Our target was a universal stress protein from Actinomycetota. Its binding site combined an exposed strand, several loops and nearby helices.

The target sequence: MTTADLGPVLFAYDGSELAKEAIGEAGRQLAPGRDALVLTVWRPFVVGFVPAGEREFDAAASDQVREAAEETAAQGATLAGTAGFRAQSIAVDAAPTWKGIRDVADDREASLIVLGSHGKSGLTGAFVASVASTLAAHARRSVLIVHKRV

The starting binder, a 92-residue minibinder: MLVLDVTFIGAEGQETKNRIRVKKKHQKKTLEEMIIVLESLAEDNDSKELKKETEKFKKEVPKYKETKDAIRKALEIFEKFGFIKATMREVN

Co-folded model of the target and the binder:
Amino acid sequence: MTTADLGPVLFAYDGSELAKEAIGEAGRQLAPGRDALVLTVWRPFVVGFVPAGEREFDAAASDQVREAAEETAAQGATLAGTAGFRAQSIAVDAAPTWKGIRDVADDREASLIVLGSHGKSGLTGAFVASVASTLAAHARRSVLIVHKRV
Amino acid sequence: MLVLDVTFIGAEGQETKNRIRVKKKHQKKTLEEMIIVLESLAEDNDSKELKKETEKFKKEVPKYKETKDAIRKALEIFEKFGFIKATMREVN
């Protein structure tokens, strides 16, 4: 009955500042040394994943989008390492984004899913039913949703 | 070749700009992916209106003479529902 018996903490990570804060908050809230899996969900037309900064890419060159998503996840894993986790990274092509996160969490038997309440490719205004809120409604695992600090 | 300058609008109004190049040979695949994304957004947002508009658009796709015109319509749907701001231009 130790934290060593728990499945990994799954971070849904899109490179946004709030996703970085979510990793930091989990590091403050959880025991150190937990295994973590940092997941970036991507698609060729980038609605589930928007690379950090302004980018130019070819729409049909999905290897470029996949490589950018892998790089984003790897950066998140480095951050999780500094927050006290033993982290690995993964990028998956999935739609909708919340289902991709849930499916990876189920496949990897994650003990906790951690994400920010919104991300870079979260959409505005009239349609703000964020990936986080939809995931929380459909997940069968504990979800930690981190909000922007005031 | 099409050049799409797309501003993605995040949940709190934050904007991320990308330039997407679409070679003619890739236009059909790009359109198919755009439709999958619209379906995903309808589900992610529990939007019956977007779902209906996307299904209508899918039925209209075979009626377009050029794929680039269907891509333009797909962009208009993304804009109508507040997901992006975009321009499309054709370059030689």

The binder's second strand paired with target R55 to A59, while its first helix lay near target R43 to V47 and P96. All structures and effects on binding here were a model's predictions, not measurements. Every change was to the binder, and each variant was compared with the baseline, the best design so far.

We began with L to D at position 4, Q to Y at position 14 and D to V at position 44, which ranked worse. Strand residue L4 had grazed target F45, and Q14 had no steady partner. D44, in the first helix, had lightly touched target P96 to W98. The variant could not be placed reliably, leaving the cause unclear.

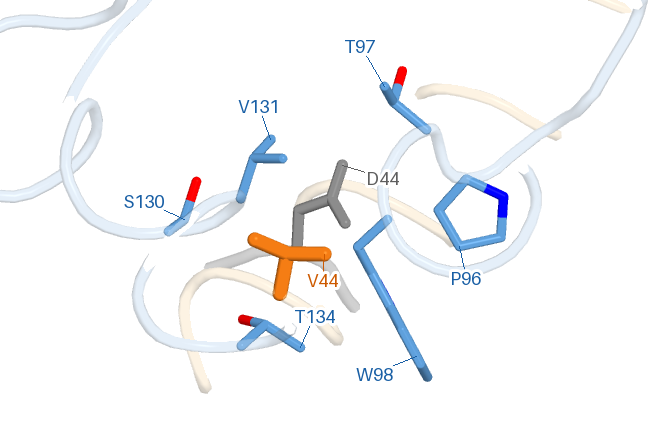
D to V at position 44 near target T97 and W98, with the old side chain gray, the new one orange and target residues blue. Here and below, any dashes link polar atoms that lie close in one sampled model; the text goes by what most predictions agree on, which may be fewer bonds.

R to K at position 19 was predicted to be harmless. Its backbone pairing shifted from target R55 and F57 to G53 and R55. Both residues are long and positive, but with no gain, the baseline stayed.

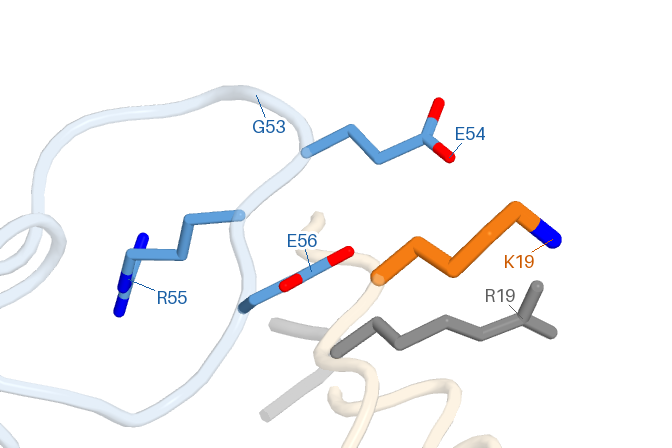
R to K at position 19, beside target G53 to E56.

With L to K at position 41, computed binding went up, giving a new baseline. This helix residue largely let go of target V47, while binder I20 gained target V46 and binder D44 settled against P96. Perhaps a flexible, charged side chain let the helix seat better.

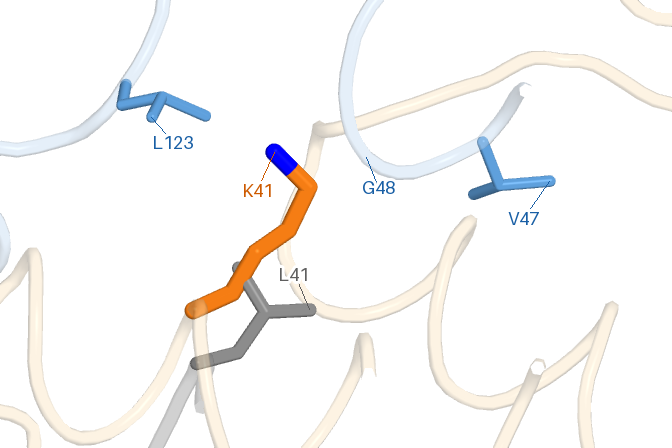
L to K at position 41, near target V47, G48 and L123.

E to S at position 43 with D to R at position 44 ranked far worse, with no dependable pose. E43 had rested on target P96 and W98. D44 had hydrogen-bonded to T97 and the backbone of T97 and W98. A small carboxylate suits backbone NH groups, and arginine probably could not substitute, though either change might have mattered.

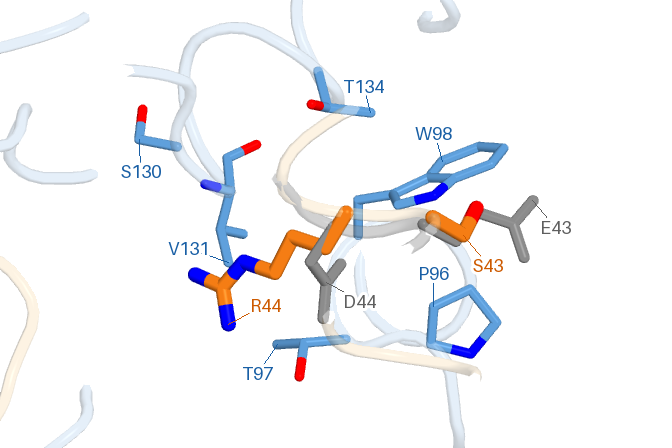
The changes at positions 43 and 44, overlaid on the earlier pose near target P96 to W98.

L to Y at position 4, F to V at position 8 and D to E at position 44 together ranked lower, again without a trustworthy placement. In the first strand, L4 had contributed little, but F8 had covered target V46, V47 and V50. Valine offers less greasy surface, and glutamate might have overreached aspartate's partners.

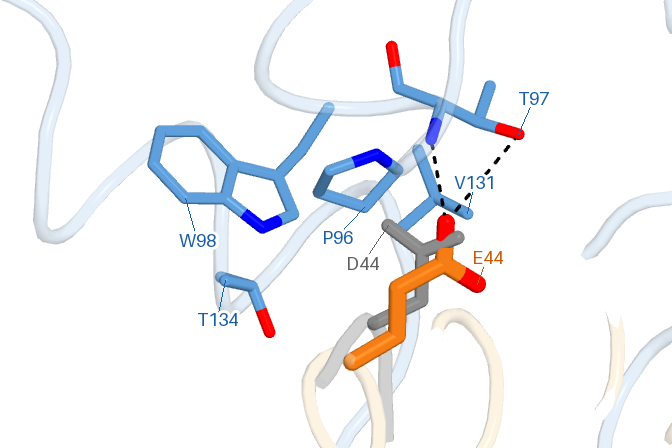
D to E at position 44, near target T97, W98 and T134.

R to K at position 19 with F to Y at position 83 left the ranking about level, and neither was kept. K19 preserved the pairing with target R55 and F57, which needed only backbone. Loop position 83 had no steady contact either way.

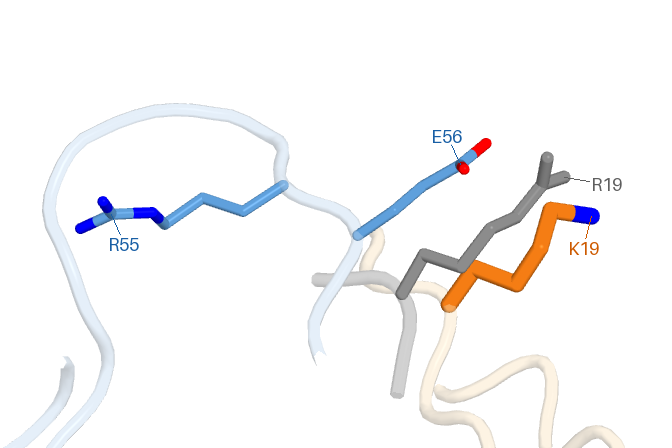
R to K at position 19, beside target R55 and E56.

V to G at position 37 with D to N at position 46 was predicted to be helpful, and both were kept. Glycine gave up the helix's packing on target V47 and G48, while neighboring I36 reached target R43. Loop position 46 traded a faint touch on A129 for one on T134. Less bulk may have allowed a closer approach, but the contacts did not settle it.

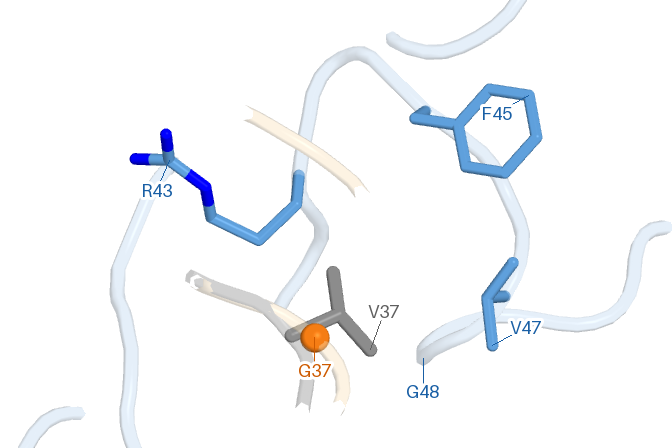
V to G at position 37, near target R43, V47 and G48.

Computed binding fell sharply with E to Y at position 33 and E to V at position 43, both in the first helix. Y33 packed on target R43 to F45 but lacked glutamate's salt bridge to R43. V43 kept W98 and lost P96, and binder D44 lost packing too. Aromatic bulk apparently did not repay those losses.

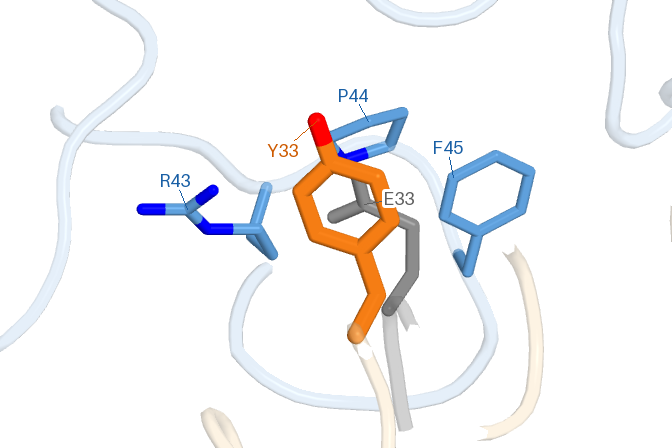
E to Y at position 33, against target R43, P44 and F45.

T to Q at position 16, N to E at position 18 and I to Y at position 20 ranked far lower. Along this strand, Q16 lost target V50, and E18 touched V50 but dropped the hydrogen bond to R55's backbone. Y20 added F57 to its contacts with F45 and A59. Glutamate cannot donate a hydrogen bond as an amide can, which may have contributed.

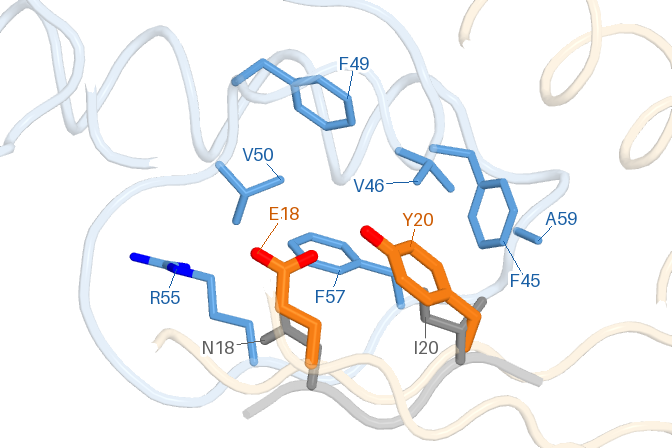
The changes at positions 18 and 20, near target F45, V50, R55 and F57.

N to Q at position 18 with F to Y at position 83 was more likely to bind, by the model, and became the baseline. Q18 extended its hydrogen bonding from target R55's backbone to those of P51 and G53, and packed on F57. Position 83 lost its contact with G122. The amide's longer reach was a plausible explanation, though it was not tested alone.

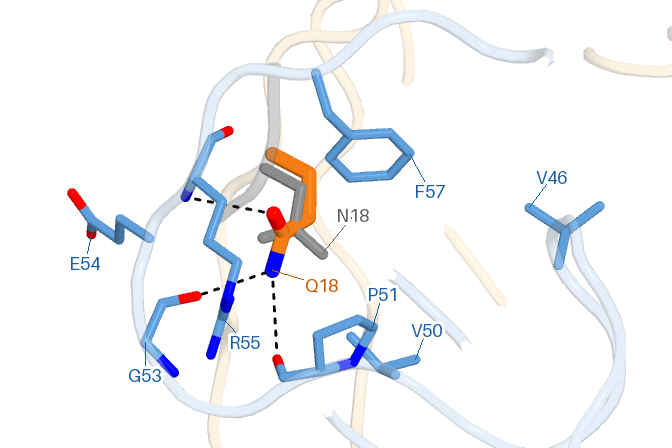
N to Q at position 18, near target P51, G53, R55 and F57.

D to F at position 44, on its own, was predicted to be very harmful, and no reliable pose remained. A bulky ring could not reproduce aspartate's hydrogen bonds to target T97 and W98. Valine, arginine and glutamate had also appeared here in poorer variants, suggesting that both size and charge mattered.

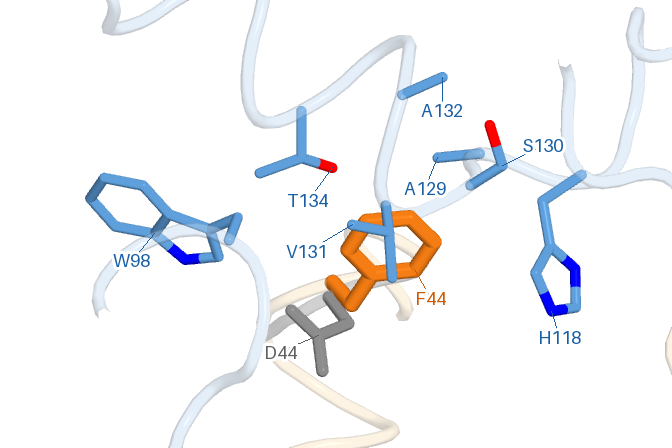
D to F at position 44, overlaid on the earlier pose near target W98, V131 and T134.

R to V at position 21 ranked worse. Arginine had formed salt bridges with target E56 and D58. Valine lost these and the backbone pairing with A59, so positive charge probably helped secure this end of the strand.

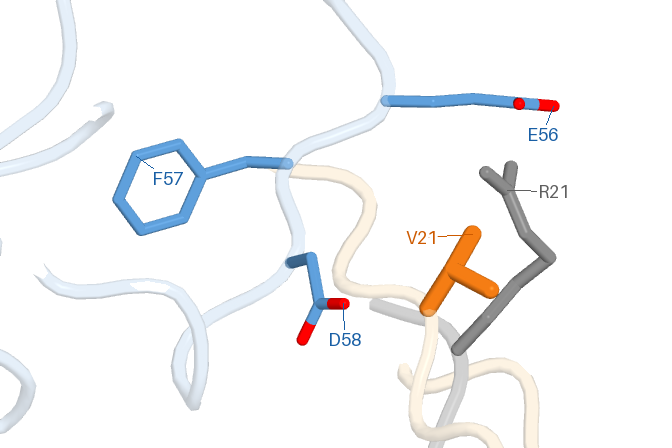
R to V at position 21, opposite target E56, F57 and D58.

F to M at position 8, Q to N at position 18 and E to M at position 33 made binding much less likely, by the model. M8 exchanged target V46 for V47, N18 lost the backbone hydrogen bonds, and M33 replaced the R43 salt bridge with packing on P44 and F45. The polar losses looked costly, but blame could not be divided.

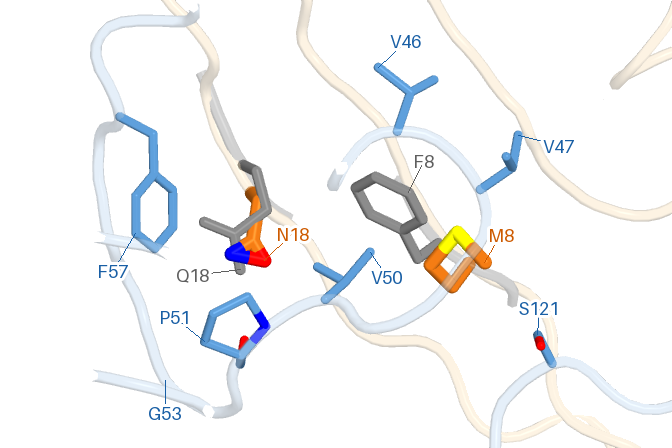
The changes at positions 8 and 18, near target V46, V50, P51 and G53.

E to L at position 12 with S to K at position 40 also ranked far lower, and the pose became uncertain. Leucine could not maintain the loop's salt bridge with target K148. Lysine may also have crowded target P96, where the helix's small serine had sat.

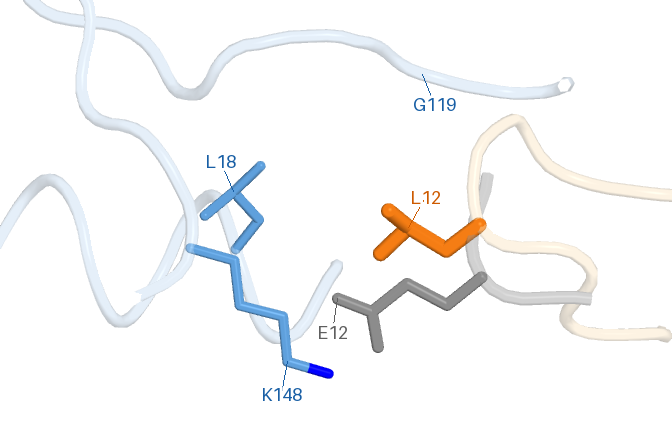
E to L at position 12, overlaid on the earlier pose near target G119 and K148.

H to N at position 26, M to L at position 34 and K to P at position 48 ranked higher, and all were kept. In the first helix, N26 still met target A60 and L34 still met F45. Position 48, in the second helix, had no steady contact before or after. These unchanged contacts did not explain the gain.

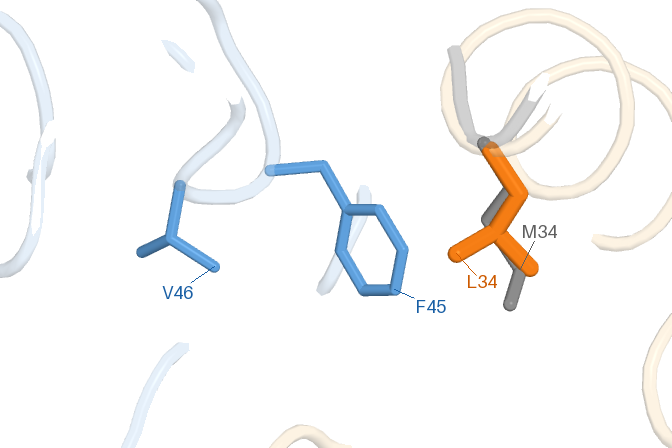
M to L at position 34, beside target F45 and V46.

That variant was the best overall, ranking far above the start with a confidently predicted interface.

Its sequence: MLVLDVTFIGAEGQETKQRIRVKKKNQKKTLEELIIGLESKAEDNNSPELKKETEKFKKEVPKYKETKDAIRKALEIFEKFGYIKATMREVN

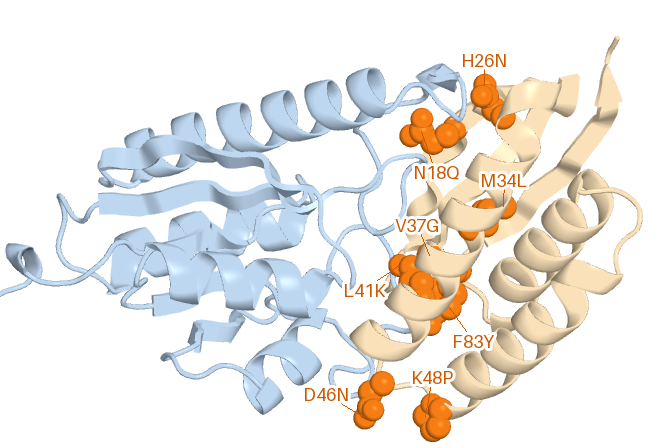
The final complex, with the target pale blue, the binder pale orange and side chains differing from the start as orange spheres.

So what did this target want? The predictions favored a strand paired with target R55 to A59, carrying a long amide at binder position 18 and arginine at 21 facing acidic residues. They favored aspartate at 44 against target T97 and W98. The best design also retained E12 and E33 opposite target K148 and R43, E43 on P96 and W98, and hydrophobic F8, I20 and L34 over the patch formed by target F45, V46 and V50.

Position 19 accepted lysine, and 41 did better with lysine than leucine. The clearest things to avoid were a bulky ring at 44 and loss of the charge at 21. More tentatively, the predictions discouraged enlarging S40 or trading salt bridges for greasy contacts.